# Fitting a minibinder to SOCS5

How does a small protein cover an oily surface that has polar groups along its edges? Burying nonpolar side chains is favorable when their shapes match, but a polar group stripped of water needs a new partner. This site on SOCS5, from the mussel Mytilus edulis, presents both demands, with helices rich in leucine, alanine and methionine bordered by more polar loops.

Target sequence: MPWFLCTAAIMLLQHGVDPKWYKIGDVLHQLQEHFRFYRFFHGDYNCIEEETFLTTFLAAGYDLTVSDMNCCKEYFDRSNTDIFKIMHDYSRPSSLKHLVRAKIRNHIRSVNMDTSVFPVIDKLTLPTILQDFLKLYDVSPSDMTSMICYKDSPINRH

Starting binder: MKTKEEKKAEDKMIVFVFKILLKMFPKQYKIIEDVLEVFKDKFKLPEEVYKEIKKFIKEEKKR

Backbone model:
Amino acid sequence: MPWFLCTAAIMLLQHGVDPKWYKIGDVLHQLQEHFRFYRFFHGDYNCIEEETFLTTFLAAGYDLTVSDMNCCKEYFDRSNTDIFKIMHDYSRPSSLKHLVRAKIRNHIRSVNMDTSVFPVIDKLTLPTILQDFLKLYDVSPSDMTSMICYKDSPINRH
Amino acid sequence: MKTKEEKKAEDKMIVFVFKILLKMFPKQYKIIEDVLEVFKDKFKLPEEVYKEIKKFIKEEKKR
Repeated sequence: MPWFLCTAAIMLLQHGVDPKWYKIGDVLHQLQEHFRFYRFFHGDYNCIEEETFLTTFLAAGYDLTVSDMNCCKEYFDRSNTDIFKIMHDYSRPSSLKHLVRAKIRNHIRSVNMDTSVFPVIDKLTLPTILQDFLKLYDVSPSDMTSMICYKDSPINRH
Repeated sequence: MKTKEEKKAEDKMIVFVFKILLKMFPKQYKIIEDVLEVFKDKFKLPEEVYKEIKKFIKEEKKR
């Protein structure tokens, strides 16, 4: 279950859900409600899917605040240095590349009346690497099938 | 490779996941529907399961 939820939430962000409409703490709380039981029984696991979700949520254009950083620290294991590196990187001024992506995605959302941005991106006359960048595939998986194998594996993801 | 029981459990999980997505991202009905179409194709969702999710989304849109 937990891997389907993170995968589906990541896909929503890729497809154009605007993270600025939500509080990252509320979204992470919903994920935590469904991961809490799993973590309790399985113990030692890296939440790579949660790290990927956080990275995708931020890459989609969420403006991370100090209050949000404190909330993220409460959600993630204190020993997970990769999460705190992600938050630190996004607490800095945004790169031009990030700002341009966010602006293009916002424009598509406004014209597309809140449907998936993928059909519009696919029609743009751009190289695949730039289409993939607009889909957030640089920070999150482009193939959902590779993420669902967790259920059939005895090994937790890191 | 999945047994019938494993496939049935997976389908029920997917229904539950979409119910949670509507709680996580209120009012994102159109994008959730588009992602459901991707899930239907990738996971070969039975028509009954697909219709159950679509019905739930439709009911949430009316609120």

The 63-residue binder meets the target with two helices and the loop between them. Every structure here, and every effect of a sequence change, is computed rather than measured. Each design makes substitutions in the current lead, the best binder so far, and is compared with it.

## 1. F39Y and F43H

In the binder's second helix, Phe39 rests on target Ala8 and Met11, and Phe43 on target Phe4. When F39Y and F43H are modeled together, the complex is strongly destabilized, and the starting binder remains the lead.

No reliable pose emerges. Both substitutions bring polar groups to nonpolar partners, a plausible cost, but their effects cannot be separated.

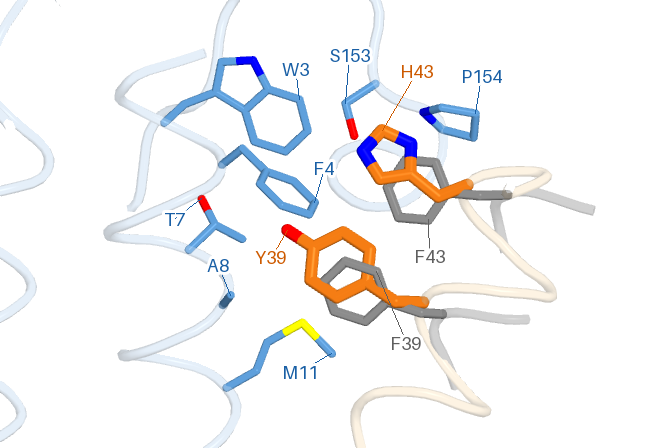
F39Y and F43H near target Phe4, Ala8 and Met11, with old side chains gray, new ones orange and target residues blue. Dashes in these pictures mark polar contacts in a single prediction; the discussion ignores those that don't recur across predictions.

## 2. I20T and E37K

Binder Ile20, in the first helix, touches target Leu5 and His34, while Glu37, in the second, has no steady partner. I20T with E37K is likely an improvement, and both are carried forward.

Thr20 keeps only Leu5, and Lys37 remains free. Binder Leu21 gains target Leu5 and Phe25 gains target Phe57, while Glu10 loses target Phe4. A smaller residue at position 20 may let the helix settle differently, though the charge reversal could also contribute.

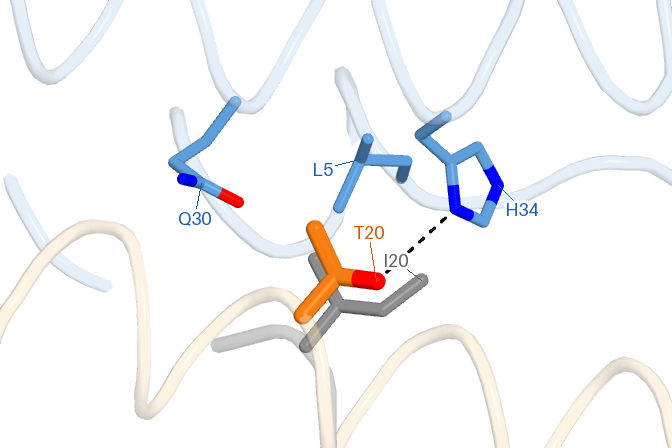
I20T beside target Leu5, Gln30 and His34.

## 3. M13E

In the current lead, Met13 of the first helix lies against target Trp3 and Tyr38. M13E is predicted to enhance affinity, and it joins the lead.

Glu13 touches target Met1 instead. This substitution comes alone, so the credit is its own. A carboxylate may suit a partly exposed position near the target's amino terminus, although no salt bridge appears to account for the gain.

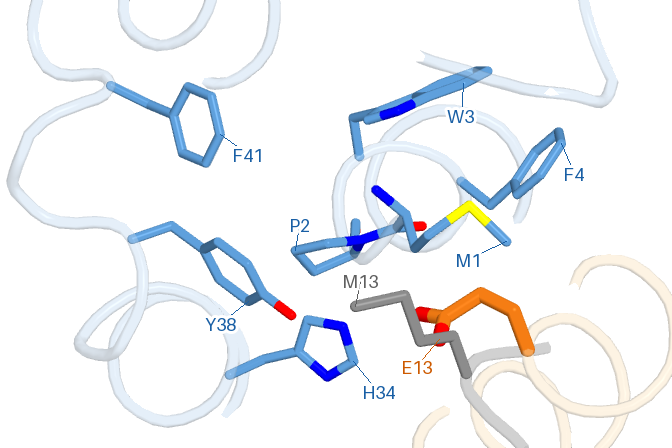
M13E among target Met1, Trp3, Phe4 and Tyr38.

## 4. E13D and F25L

Binder Glu13 touches target Met1, and Phe25, in the connecting loop, sits among target Ala9, Leu12, Val17, Tyr22, Val27 and Phe53. With E13D and F25L, affinity probably sinks far below that of the current lead, which stays.

The binder has no dependable placement. Leucine may underfill the ring's pocket, but the shorter acid at position 13 could share the blame.

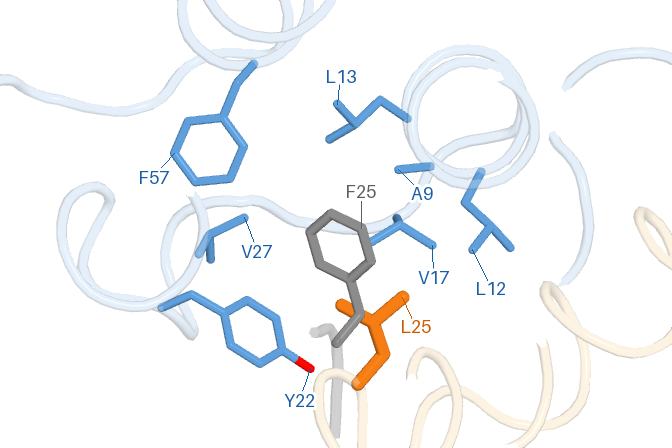
F25L with target Ala9, Leu12, Val17, Tyr22 and Val27.

## 5. Q28L

Gln28, in the binder's loop, touches target Val17 and Tyr22 and hydrogen-bonds to the tyrosine. When Q28L is modeled, the complex is greatly destabilized, so the substitution is dropped.

Leu28 retains only Val17. Binder Ile31 gains a backbone hydrogen bond to target Asp114, but Thr20 loses target Leu5, and Leu21 loses target Ala8 and Ala9. Leucine's side chain cannot hydrogen-bond, so the link to Tyr22 may help position the whole binder.

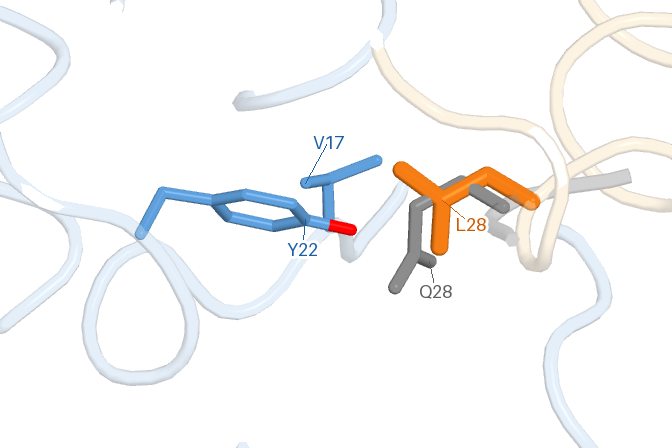
Q28L next to target Val17 and Tyr22.

## 6. F25L and I32L

Binder Phe25 fills its hydrophobic pocket, and Ile32, in the second helix, touches target Leu12. F25L with I32L is likely a major setback, and neither is kept.

Leu32 still meets Leu12. Leu25 holds target Leu12, Val17 and Tyr22 but no longer reaches Ala9, Val27 or Phe53, and the binder's first helix also loses contacts. Both designs containing F25L fare poorly, which suggests an underfilled pocket, though neither isolates it.

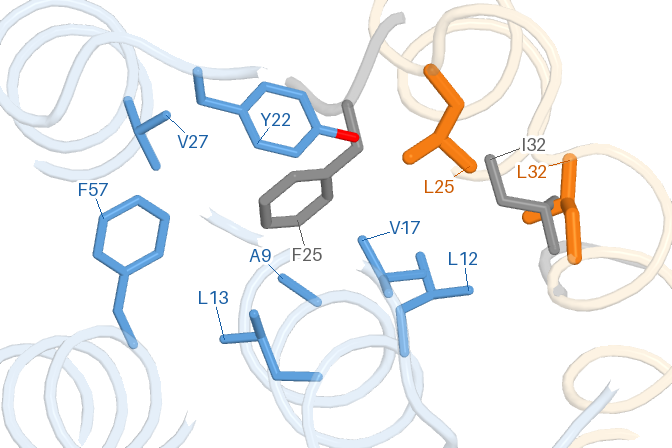
F25L and I32L with target Ala9, Leu12, Val17, Tyr22 and Val27.

## 7. K2A

Lys2, at the binder's amino-terminal end, has no lasting contact with the target. K2A is predicted to be affinity-neutral, and the lead is unchanged.

Ala2 has no steady partner either, so the lysine's charge and length seem to contribute little.

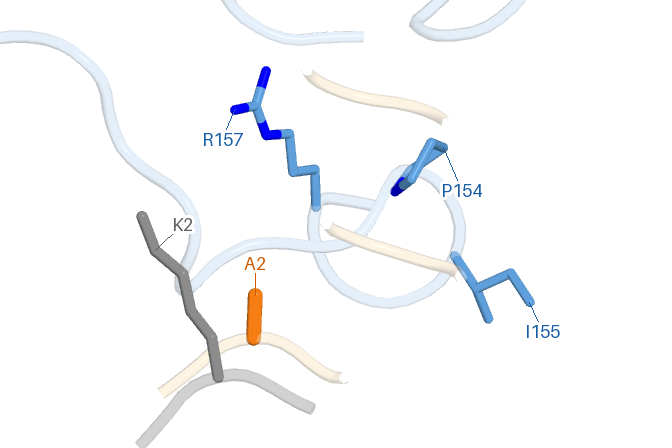
K2A near target Pro154, Ile155 and Arg157.

## 8. K2R and L21Q

Binder Lys2 is unengaged, while Leu21, in the first helix, nestles among target Leu5, Ala8, Ala9 and Leu12. The affinity of the K2R and L21Q design probably falls well below the current lead's, and both are discarded.

No trustworthy pose is found. Since position 2 tolerates alanine and arginine preserves its charge, L21Q is the likelier cause. It would bury an amide among side chains that offer no hydrogen bonds.

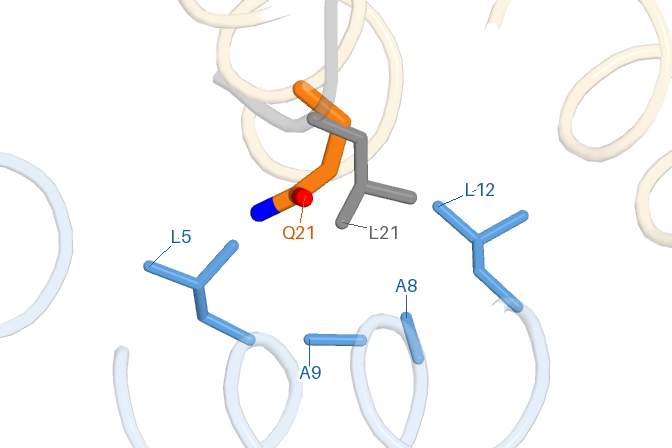
L21Q, laid onto the earlier design's pose, with target Leu5, Ala8, Ala9 and Leu12.

## 9. E10Q and M24I

In the binder's first helix, Glu10 grazes target Met1 and Phe4, and Met24 contacts target Leu5, Gln30, Leu31 and Phe53. When E10Q and M24I are modeled, the complex is essentially unaffected, and the lead stays.

Binder Gln10 and Glu13 now lean on target Phe4. Ile24 keeps Gln30 and Leu31 and trades Leu5 and Phe53 for Val27. One hydrophobic arrangement apparently serves about as well as the other.

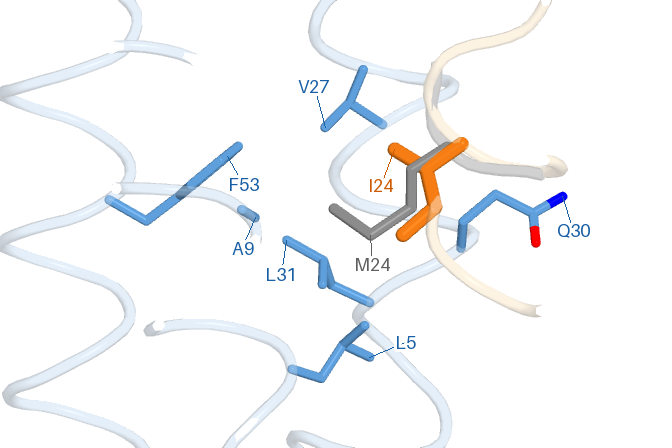
M24I among target Leu5, Val27, Gln30, Leu31 and Phe53.

## 10. K2P

Binder Lys2, still without a steady partner, is replaced by proline. K2P is likely a wash and is not retained.

Pro2 touches target Tyr150, while binder Glu13 gains target Phe4, Tyr38 and a hydrogen bond to His34. Added contacts need not improve a prediction, perhaps because those at an exposed edge are easily exchanged for water.

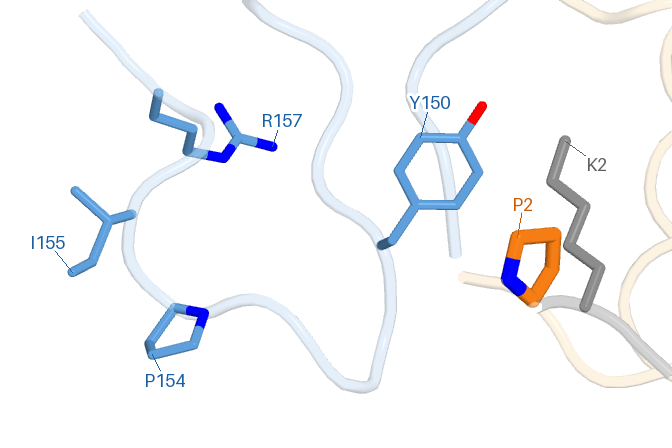
K2P near target Tyr150, Pro154, Ile155 and Arg157.

## 11. E10Q and F16E

Binder Glu10 brushes target Met1 and Phe4, and Phe16, also in the first helix, lies against target His34. E10Q with F16E is computed to be affinity-neutral, leaving the lead as it is.

Gln10 again meets Phe4, while Glu16 has no stable contact. The ring's contact with His34 appears dispensable, unless E10Q masks its loss.

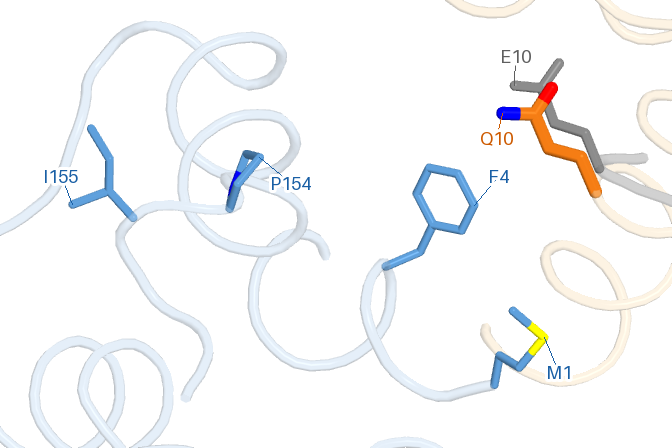
E10Q with target Met1, Phe4, Pro154 and Ile155.

## 12. M1F

The binder's own Met1 makes no steady contact with the target. The M1F design's affinity probably stays level with that of the current lead, so methionine remains.

Phe1 is equally unengaged. A hydrophobic ring presumably offers little without a surface to cover.

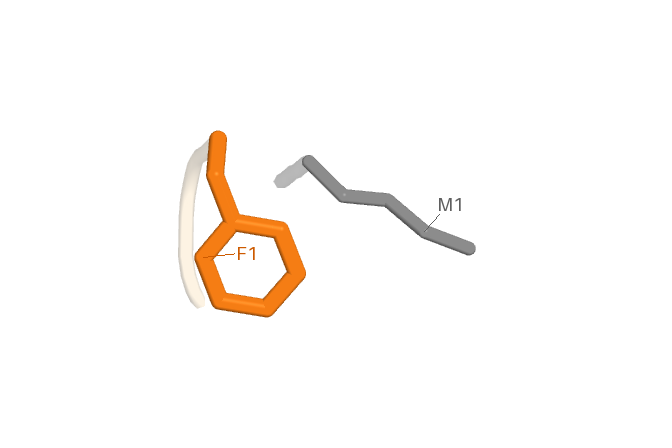
M1F, with no target residue close enough to be drawn.

## 13. F25W and F43L

Binder Phe25 occupies the pocket around target Leu12, Tyr22 and Val27, while Phe43 touches target Phe4. When F25W and F43L are modeled, the complex is severely destabilized, and both phenylalanines stay.

Trp25 keeps target Leu12 and Val17, reaches Phe57 and hydrogen-bonds to the Asp18 backbone, but gives up Ala9, Tyr22, Val27 and Phe53. Leu43 trades target Phe4 for Ile148. The indole may be too large to sit as phenylalanine does, though the loss at position 43 could matter too.

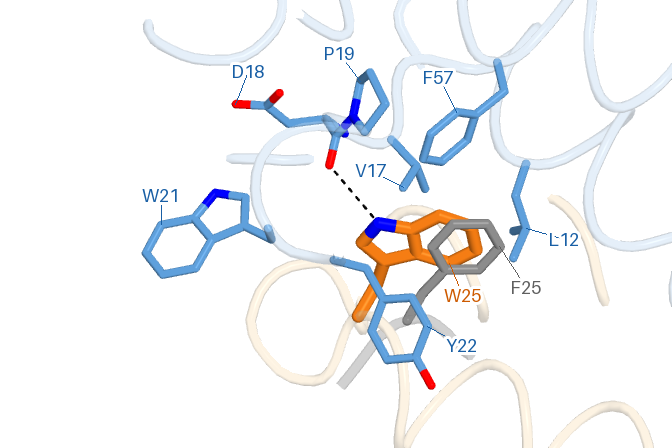
F25W among target Leu12, Val17, Asp18, Tyr22 and Phe57.

## 14. K2M and F25Y

Binder Lys2 is free, and Phe25 is enclosed by largely nonpolar target side chains. K2M with F25Y is likely a large setback, and the lead is unchanged.

Met2 finds no partner. Tyr25 touches only target Val17, Trp21 and Tyr22, while binder Thr20 and Met24 both lose target Leu5. Given the tolerance of position 2, the added hydroxyl is the probable cause, since burying it without a partner would be costly.

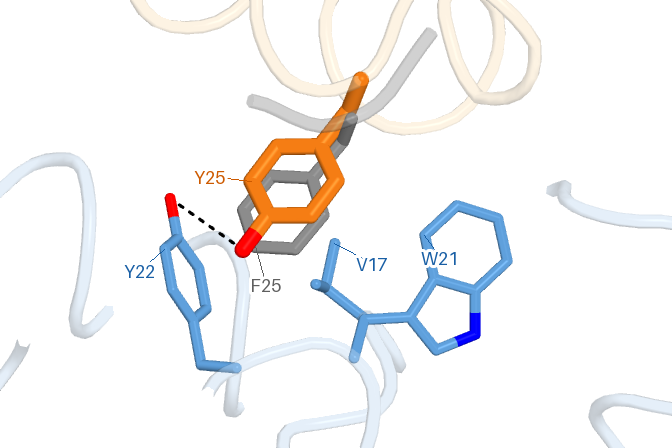
F25Y, with the old binder laid onto the new pose, beside target Val17, Trp21 and Tyr22.

## 15. K42R

Lys42, in the binder's second helix, forms a salt bridge with target Asp143. K42R is predicted to be affinity-neutral and is not carried forward.

Arg42 only skims target Ser142, Asp143 and Met144, while binder Thr20 gains a hydrogen bond to target His34 and Glu13 reaches target Tyr38. The salt bridge may be worth little, or these gains may offset its loss.

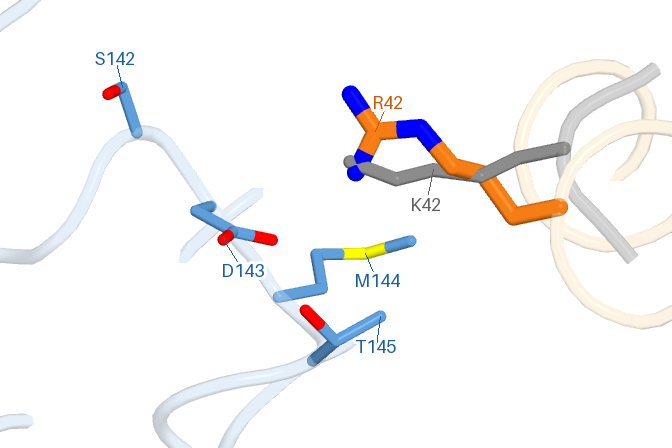
K42R near target Ser142, Asp143, Met144 and Thr145.

## 16. M24I and Q28D

Binder Met24 contacts target Leu5, Gln30, Leu31 and Phe53, while Gln28 touches target Val17 and hydrogen-bonds to Tyr22. With M24I and Q28D, affinity probably rises above that of the current lead, and both are adopted.

Ile24 again meets target Val27, Gln30 and Leu31. Asp28 preserves the Tyr22 hydrogen bond and adds a salt bridge to target Arg109. Binder Lys27 takes over from Pro26 in making a backbone hydrogen bond to Tyr22, and Phe25 loses target Ala9 and Phe53. Because M24I made little difference alongside E10Q, the new salt bridge is the likelier source of the gain, although Q28D is not tested alone.

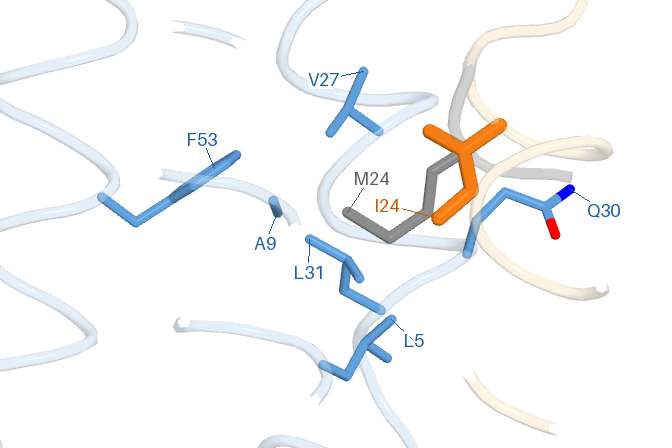
M24I with target Leu5, Val27, Gln30, Leu31 and Phe53.

## 17. E13M and K30W

Binder Glu13 touches target Met1 and Phe4. Lys30, in the second helix, lies along target Asp114 and Thr115 and hydrogen-bonds to the Met113 backbone. When E13M and K30W are modeled, the complex is sharply destabilized, so the lead stands.

Met13 shifts to target Tyr38, Trp30 keeps only Asp114, and binder Ile31 loses target Leu12. Both substitutions may hurt, since one reverses an earlier gain and the other puts a bulky ring against a polar loop.

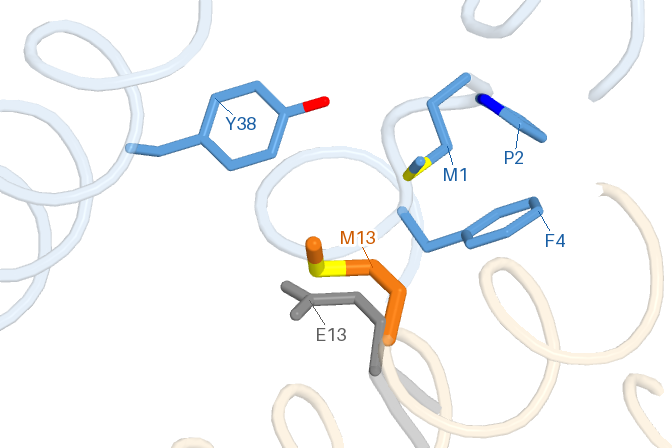
E13M among target Met1, Pro2, Phe4 and Tyr38.

## What the target wants

The best design overall is design 16, which carries M13E, I20T, M24I, Q28D and E37K. Its modeled interface is confident, and it is predicted to bind far better than the starting binder.

Final binder: MKTKEEKKAEDKEIVFVFKTLLKIFPKDYKIIEDVLKVFKDKFKLPEEVYKEIKKFIKEEKKR

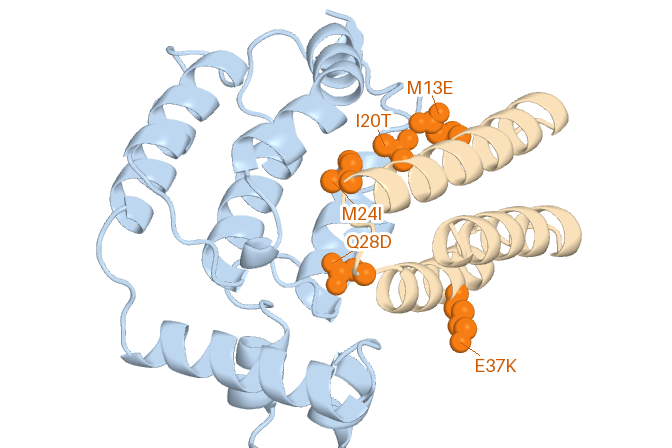
The final complex, with the target pale blue, the binder pale orange and side chains that differ from the start as orange spheres.

The predictions favor a closely fitted hydrophobic center. Binder Leu21 covers target Leu5, Ala8, Ala9 and Leu12, and Phe25 sits among target Leu12, Val17, Tyr22 and Val27. Binder Phe39 and Phe43 extend the cover toward target Phe4 and Ile148, while position 24 accepts methionine or isoleucine. Binder Val17, Ile31 and Val35 also line this surface but are untested.

At the edges, the predictions favor polar side chains. Position 28 appears to need a hydrogen-bonding partner for target Tyr22, and does best with an aspartate that also reaches Arg109. Glutamate is preferred to methionine at position 13, and the lead retains Lys30 beside the target's polar loop. Thr20 and Lys37 are supported only as a pair. Positions 1, 2, 10, 16 and 42 appear more forgiving.

The changes to avoid, on these predictions, are polar groups in the hydrophobic center, a smaller, larger or hydroxylated replacement for Phe25, and nonpolar residues at the hydrogen-bonding edge. Much of that evidence comes from paired substitutions, with Q28L the one loss traced to a single change.